Tuning a helical minibinder against a bacterial cyclase

The starting design is a 91-residue helical minibinder that rests its second and third helices against a bacterial cyclase. All structures and binding outcomes here are computed predictions, with no experimental measurements behind them.

Target sequence: MVTLMVFHEVDDVAHWLASPKREELFGPLGIKVRAFRDPQGSNRVGVLVETPDMDTWHAALQTDQALAAMKHDGVRPDTILELTEG

Starting design: SSGPDRREMRRLRRKIRRMVRRVQRLLEENENSDDPVVRELVEYYKEALARLKNAARQAQTPAALRSVLRRLRAAYRLLRRMARGLAEAAQ

Modelled complex:
């Protein structure tokens, strides 16, 4: 298992938090995600990701389902920042 | 603002313009794709590029421009990967 942190902005935090799309996309691939929000109330969110390997993670993101999930959940792709374990 | 900051801002703006052109070319190469999912990807990233261009215009410091450049490069890398992955799946 590999751990990474993903940060990005969304159009609407409550909508993003409530969405089932992350579990629907990632669950079948053995990818676990935990969602975080900004306590100051901005549109910034975070996701702690545990994935079998980085290839599985990248492959999941390169699908029509991933694009649809990102659009439905209001993810702003210009704000995505990925950090790996040091 | 000081002279060193103005020079750094100009250098960063040049790098940002080059990167914007690279993103624009990638979008143009894919905007007429036969795959409707690829066309949706293009529309999605046109909005993202517009936000990045606006952030560059609004930036008042070298740090703000460095942040825009970093985000623009990251967005380009993800866009390129998604475009390739979707194109390969259509083959």
């Amino acid at each position: 298992m590999v751990t990474l942190m993903v940060f990005h902005e969304v159009d609407d935090v409550a909508h993003w938090l409530a969405s089932p799309k992350r579990e629907e996309l990632f669950g079948p691939l053995g990818i676990k995600v935990r969602a975080f929000r900004d306590p100051q109330g901005s549109n910034r969110v975070g996701v702690l990701v545990e994935t079998p390997d980085m290839d599985t993670w990248h492959a999941a993101l390169q699908t029509d389902q991933a694009l649809a999930a990102m659009k439905h959940d209001g993810v702003r792709p210009d704000t995505i920042l990925e950090l790996t374990e040091g | 603002s000081s002279g060193p900051d103005r020079r750094e801002m100009r250098r960063l703006r040049r790098k940002i313009r080059r990167m914007v052109r690279r993103v624009q070319r990638l979008l143009e190469e894919n905007e007429n794709s036969d795959d409707p999912v690829v066309r949706e990807l293009v529309e999605y990233y046109k909005e993202a590029l517009a936000r990045l261009k606006n952030a560059a215009r609004q930036a008042q410091t070298p740090a703000a421009l460095r942040s825009v450049l970093r985000r623009l490069r990251a967005a380009y890398r993800l866009l390129r990967r998604m475009a390739r992955g979707l194109a390969e799946a259509a083959q």

On the binder's second helix, Tyr44 lies against the target's Leu67, Met70, Lys71 and Pro77 and hydrogen-bonds to the backbone of Val75. Binder Leu41 and Met82 also meet Leu67, while Tyr45, Ala48, Arg51 and Leu52 follow the target loop from Arg76 to Asp78. Binder Val37, Arg81 and Leu86 cover the target's Gln62 to Asp64. Each candidate is compared with the working design, the best so far, and substitutions always refer to the binder.

1. Ala48Leu + Leu78Tyr + Leu86Val is predicted to bind far more weakly than the start. In the working design, Ala48 sits against target Pro77 and Asp78, Leu78 grazes target Ile80, and Leu86 rests on target Thr63 and Asp64. The candidate has no reliable placement on the target, so its new contacts are unknown, and any of the three substitutions could be responsible.

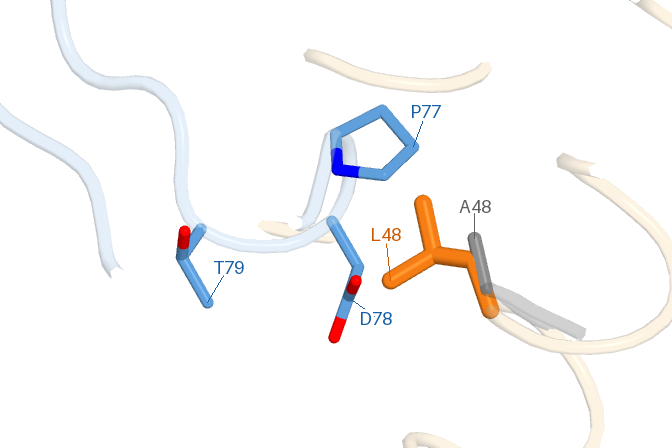
Ala48Leu overlaid on the earlier pose near Pro77, Asp78 and Thr79, with the old side chain gray, the new one orange and target residues blue. Here and below, any dashes link polar atoms that lie close in one sampled model; only those that persist from model to model count as bonds in the text.

2. Ala48Leu alone also gives much weaker predicted binding, again without a dependable pose. Alanine offers only a methyl group to target Pro77 and Asp78. The likely inference is that the second helix runs too close to this loop to admit a leucine.

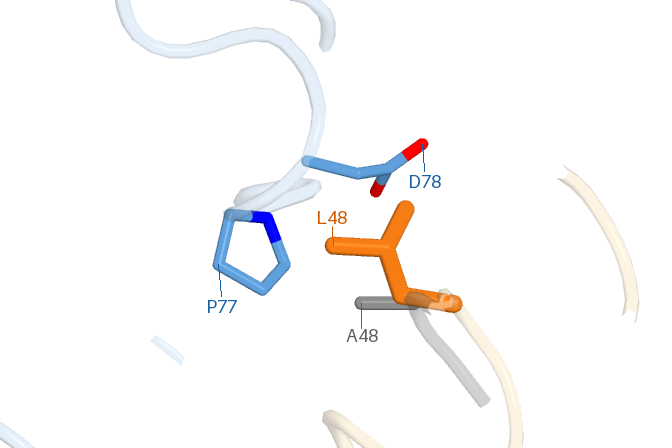
Ala48Leu overlaid on the earlier pose beside target Pro77 and Asp78.

3. With Leu86His, the binder is predicted to bind far more weakly. Leucine, on the third helix, lays a flexible nonpolar surface against target Thr63 and Asp64. A flat, polar imidazole may fit that spot poorly, although the complex is too uncertain to show how.

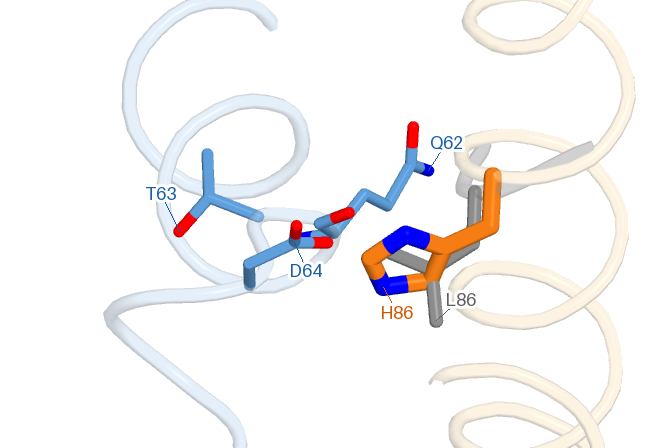
Leu86His near target Gln62, Thr63 and Asp64.

4. Glu40Trp + Arg51Lys + Ala75Glu is expected to bind much more weakly, and its position is unresolved. Glu40 originally skims target Leu67 and Lys71, Arg51 forms a salt bridge with target Asp78, and Ala75 lies just within reach of that same aspartate. Lysine keeps the positive charge, but glutamate at 75 could repel Asp78 and tryptophan adds considerable bulk. These effects cannot be separated.

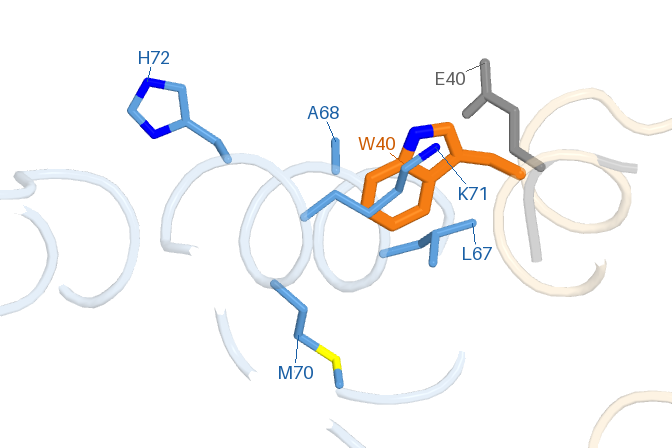
Glu40Trp overlaid on the earlier pose near target Leu67, Ala68, Met70, Lys71 and His72.

5. For Tyr45Trp + Arg51Thr + Leu78Asn, predicted binding is far weaker. No trustworthy pose emerges, but the chemistry suggests several costs. Threonine cannot replace the salt bridge from Arg51 to target Asp78, tryptophan needs more room than Tyr45 beside target Pro77, and asparagine brings a polar group toward target Ile80.

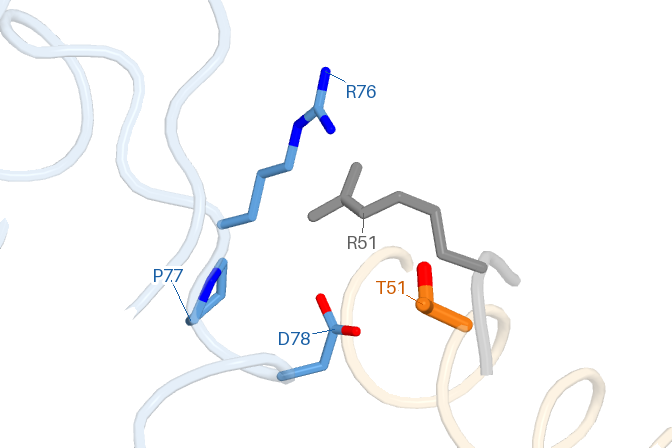
Arg51Thr beside target Arg76, Pro77 and Asp78.

6. Leu86Thr is predicted to bind much more weakly and cannot be placed with confidence. Threonine is shorter and more polar than the leucine that covers target Thr63 and Asp64. Together with the histidine result, this suggests that leucine's shape and nonpolar surface matter, even though its partners are polar.

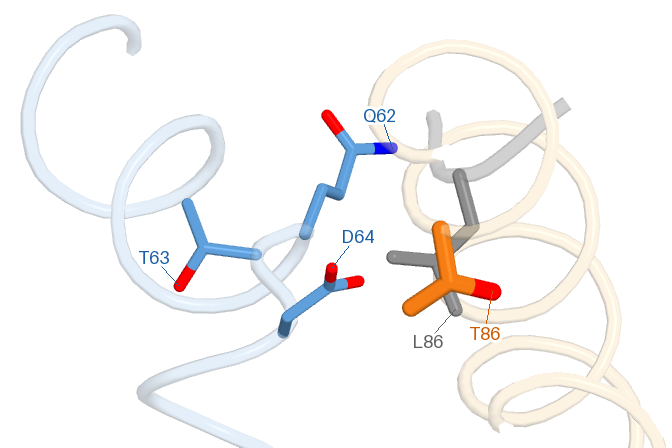
Leu86Thr near target Gln62, Thr63 and Asp64.

7. Ala48His likewise yields far weaker predicted binding and no settled pose. Histidine could in principle hydrogen-bond to target Asp78, but its ring must occupy the space where alanine meets that residue and Pro77. Since polar histidine and nonpolar leucine both fare badly, size is the probable problem.

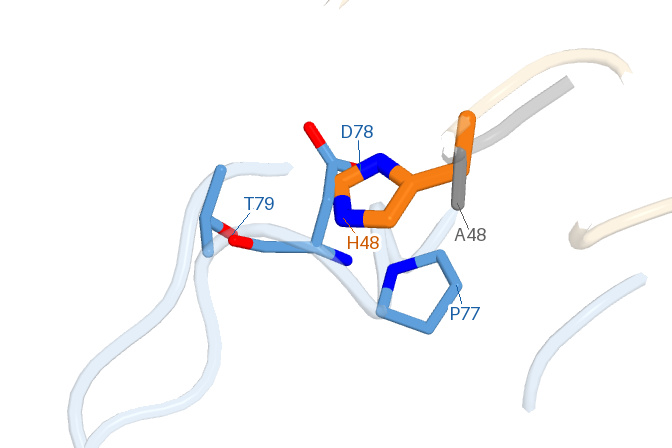
Ala48His overlaid on the earlier pose near target Pro77, Asp78 and Thr79.

8. The candidate Glu40Gln + Leu41Val + Met82Gln is predicted to bind far more weakly. Leu41 and Met82 normally meet target Leu67 from different helices. Shortening one and making the other polar plausibly erodes that hydrophobic contact, while Glu40Gln removes a negative charge near target Lys71. With the pose in doubt, none can be singled out.

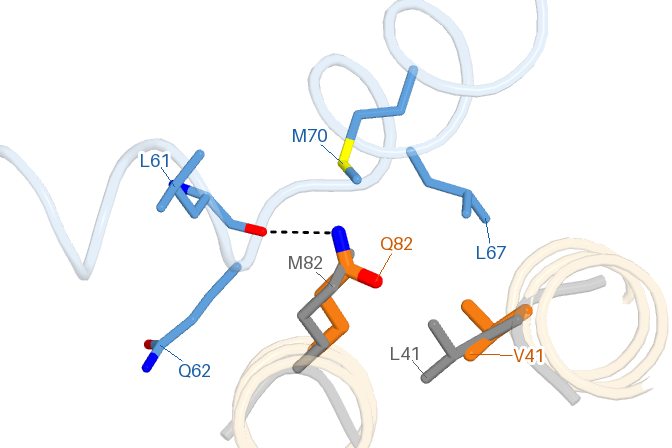
Met82Gln and Leu41Val near target Leu61, Gln62, Leu67 and Met70.

9. Tyr44Leu + Arg51Ile + Glu88Ala brings much weaker predicted binding, with no credible docking. Leucine lacks both the ring that spans target Leu67, Met70, Lys71 and Pro77 and the hydroxyl suited to the Val75 backbone. Isoleucine cannot pair with the charge on target Asp78. Glu88 has no steady target contact, so the other two substitutions are the likelier causes.

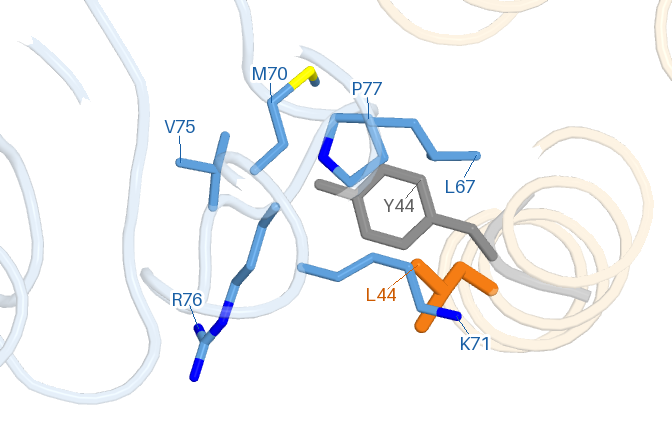
Tyr44Leu overlaid on the earlier pose among target Leu67, Met70, Lys71, Val75, Arg76 and Pro77.

10. Val37Thr + Glu40Asp + Ala48Gly is predicted to bind more tightly and becomes the working design. Thr37 keeps valine's contact with target Asp64, and Asp40, like the glutamate, only brushes target Leu67 and Lys71. Gly48 loses alanine's contact with target Pro77 and scarcely reaches Asp78. Elsewhere, binder Arg70 now meets target Leu81, and binder Leu78 settles against target Ile80. Removing the methyl at 48 may let the helices seat better, which fits the results with larger residues there, but the gain belongs to the set.

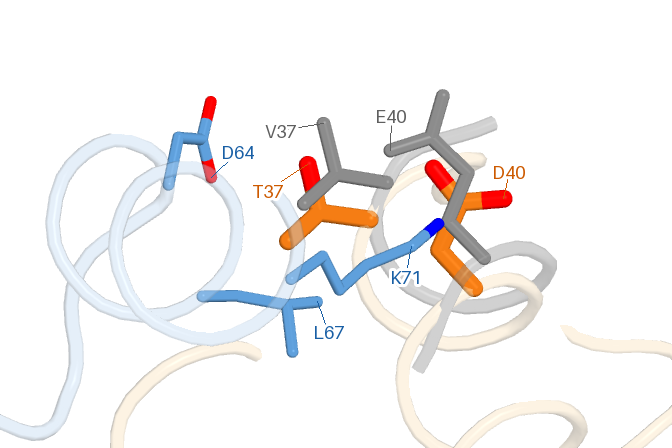
Val37Thr and Glu40Asp near target Asp64, Leu67 and Lys71.

11. Thr37Glu + Ala75Phe + Leu86Phe is predicted to bind far more weakly than this new working design, and the binder shifts. Glu37 leaves target Asp64, perhaps repelled, and only grazes Ala68. Phe75 gains firmer contact with target Pro77, while position 86 moves from target Thr63 to Asp64. Binder Tyr45 picks up target Leu67, including a backbone hydrogen bond, but Leu41 slides from Leu67 to Lys71, and Tyr44 loses Leu67 and Met70. The new contacts apparently do not repay the disrupted hydrophobic center.

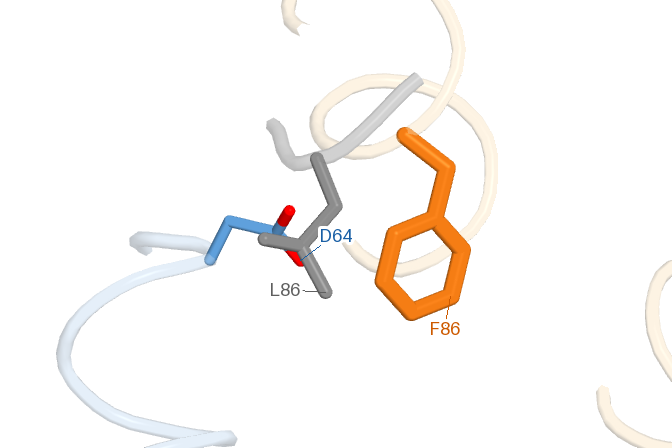
Leu86Phe beside target Asp64, with the old binder overlaid on the new pose.

12. With Leu52Phe + Arg81Trp + Leu86Phe, predicted binding is again much weaker. In the working design, Leu52 touches target Asp78, Arg81 lies along target His58 and Gln62, and Leu86 meets target Thr63. Large aromatic rings may crowd these mostly polar surfaces, though no reliable structure is available to confirm it.

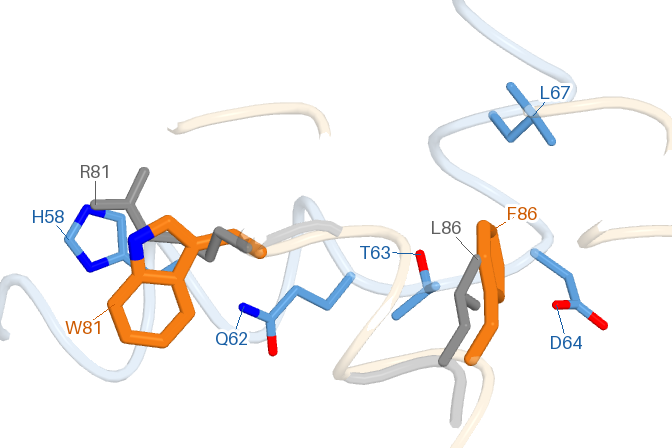
Leu86Phe and Arg81Trp near target His58, Gln62, Thr63, Asp64 and Leu67.

13. Leu41Met + Ala74Lys + Gly85Phe is expected to bind far more weakly, and its pose is uncertain. Ala74 lightly touches target Ile80 and Leu81, and Gly85 just reaches target Gln62. A light contact need not mean spare room, and lysine or phenylalanine may be too large here. Methionine also reshapes the contact of Leu41 with target Leu67.

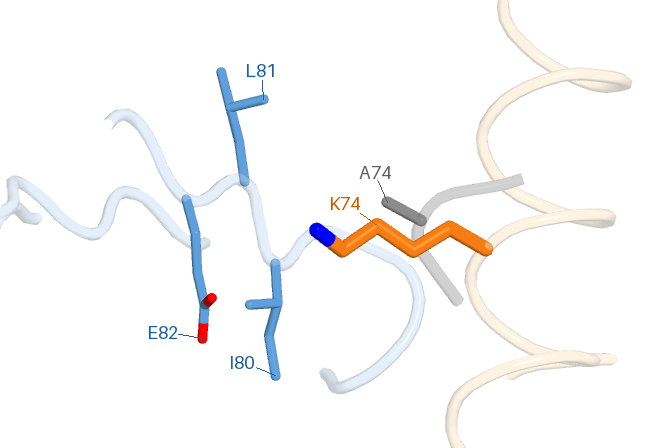
Ala74Lys near target Ile80, Leu81 and Glu82.

14. Predicted binding is much weaker for Thr37Tyr + Arg51Ile + Arg81Ala, which finds no convincing placement. A large ring replaces the compact threonine at target Asp64, the salt bridge to target Asp78 becomes impossible, and alanine gives up arginine's reach toward target His58 and Gln62. Every candidate replacing Arg51 has fared badly, but always with other substitutions present.

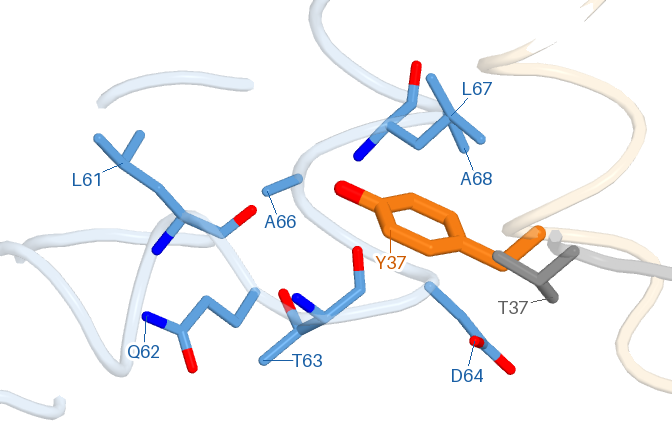
Thr37Tyr overlaid on the earlier pose near target Leu61 to Asp64 and Ala66 to Ala68.

15. Met82Phe, on its own, is predicted to bind far more weakly. Methionine touches target Leu67, and phenylalanine preserves the hydrophobic character. The rigid ring may be hard to accommodate among this working design's other side chains, but without a dependable pose the contacts offer no explanation.

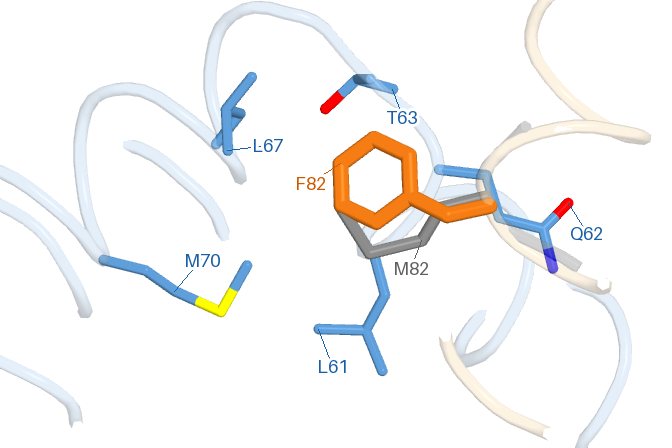
Met82Phe near target Leu61, Gln62, Thr63, Leu67 and Met70.

16. Arg81Ser is predicted to bind more tightly, and the working design takes it up. The long arginine lying against target His58 and Gln62 gives way to a serine that hydrogen-bonds to Gln62. Because this is the only substitution, it earns the credit. A short polar group probably suits this edge better than a bulky charged one.

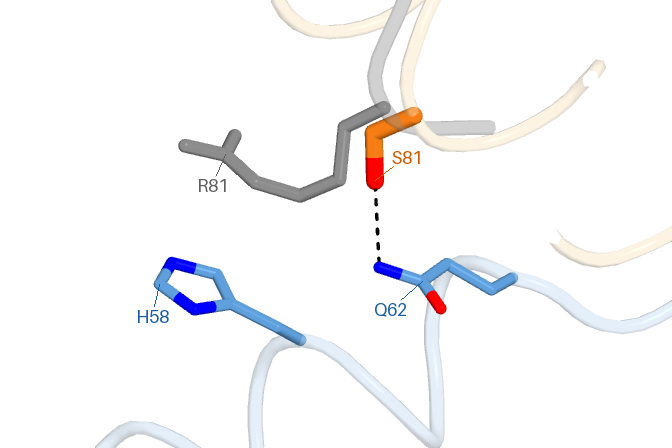
Arg81Ser beside target His58 and Gln62.

17. Tyr45Phe + Ala75Leu + Met82Phe is predicted to bind more tightly still, and all three are carried forward. Phe45 keeps the contact with target Pro77 without a hydroxyl, and Leu75 presses on Pro77 and Asp78, where alanine hardly reached the loop. Phe82 extends beyond target Leu67 to Leu61, Gln62, Ala66 and Met70. There are apparent costs: binder Arg70 leaves target Leu81, binder Leu86 leaves target Thr63, and binder Arg51 approaches the like-charged target Arg76. Given candidate 15, Phe82 evidently depends on context. Ser81 may make room for it, or the accompanying substitutions may adjust the fit.

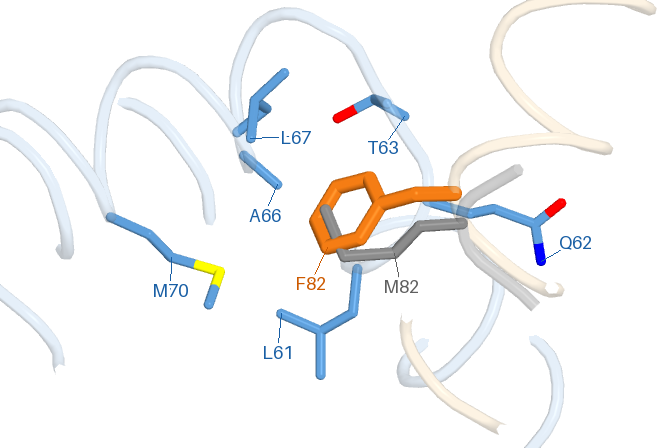
Met82Phe among target Leu61, Gln62, Thr63, Ala66, Leu67 and Met70.

18. Glu28Arg is predicted to bind about as tightly as the working design, which stays as it is. The position is on the first helix, and neither side chain makes a steady target contact, which probably explains why reversing the charge matters so little.

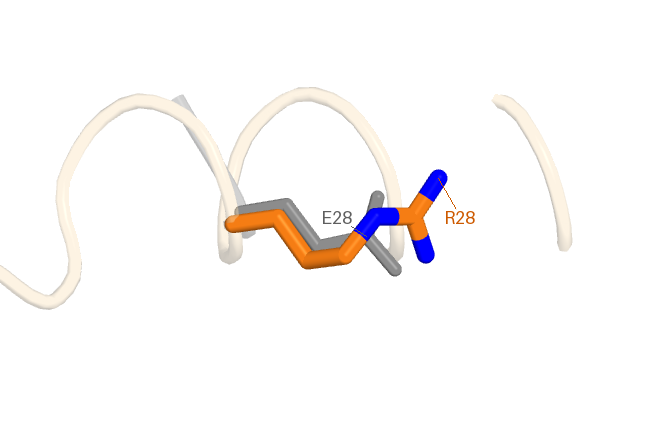
Glu28Arg, with no target residue close enough to be drawn.

The best design is candidate 17, carrying Val37Thr + Glu40Asp + Tyr45Phe + Ala48Gly + Ala75Leu + Arg81Ser + Met82Phe. It is predicted to bind far more tightly than the start, with a confidently modelled interface in which binder Asp40 also forms a salt bridge with target Lys71.

Final design: SSGPDRREMRRLRRKIRRMVRRVQRLLEENENSDDPTVRDLVEYFKEGLARLKNAARQAQTPAALRSVLRRLRALYRLLRSFARGLAEAAQ

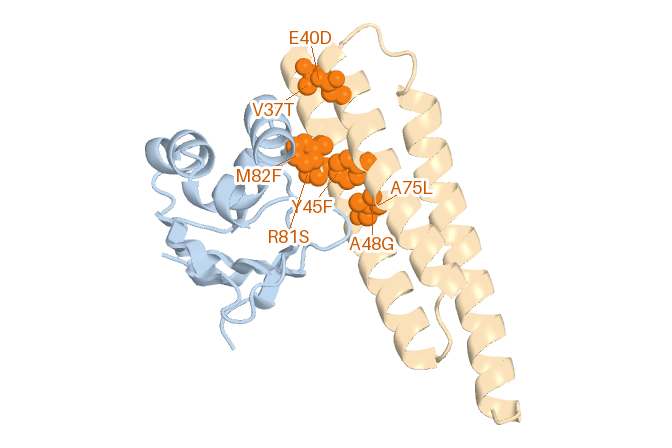
The final complex, with the target pale blue, the binder pale orange and the side chains that differ from the start as orange spheres.

The predictions favor a binder that covers the target's hydrophobic patch around Leu67 and Met70. Binder Leu41, Tyr44 and Phe82 do this, with the tyrosine also bonding to the target's Val75 backbone. The ring at 82 is favored only in the setting of Ser81, Phe45 and Leu75. Along the target's Pro77 and Asp78, the favored arrangement is nonpolar packing from binder positions 45, 52 and 75, a salt bridge from Arg51, and minimal bulk at 48. Near target Gln62 and Asp64, it is a small polar residue at 81, a compact one at 37 and leucine at 86, while an acid at 40 complements target Lys71.

The clearest things to avoid, according to the predictions, are larger side chains at 48 and polar replacements at 86. Giving up Tyr44 or Arg51, thinning the cover over target Leu67, or loading the rim with large rings also looks unfavorable, though that evidence comes from combined substitutions.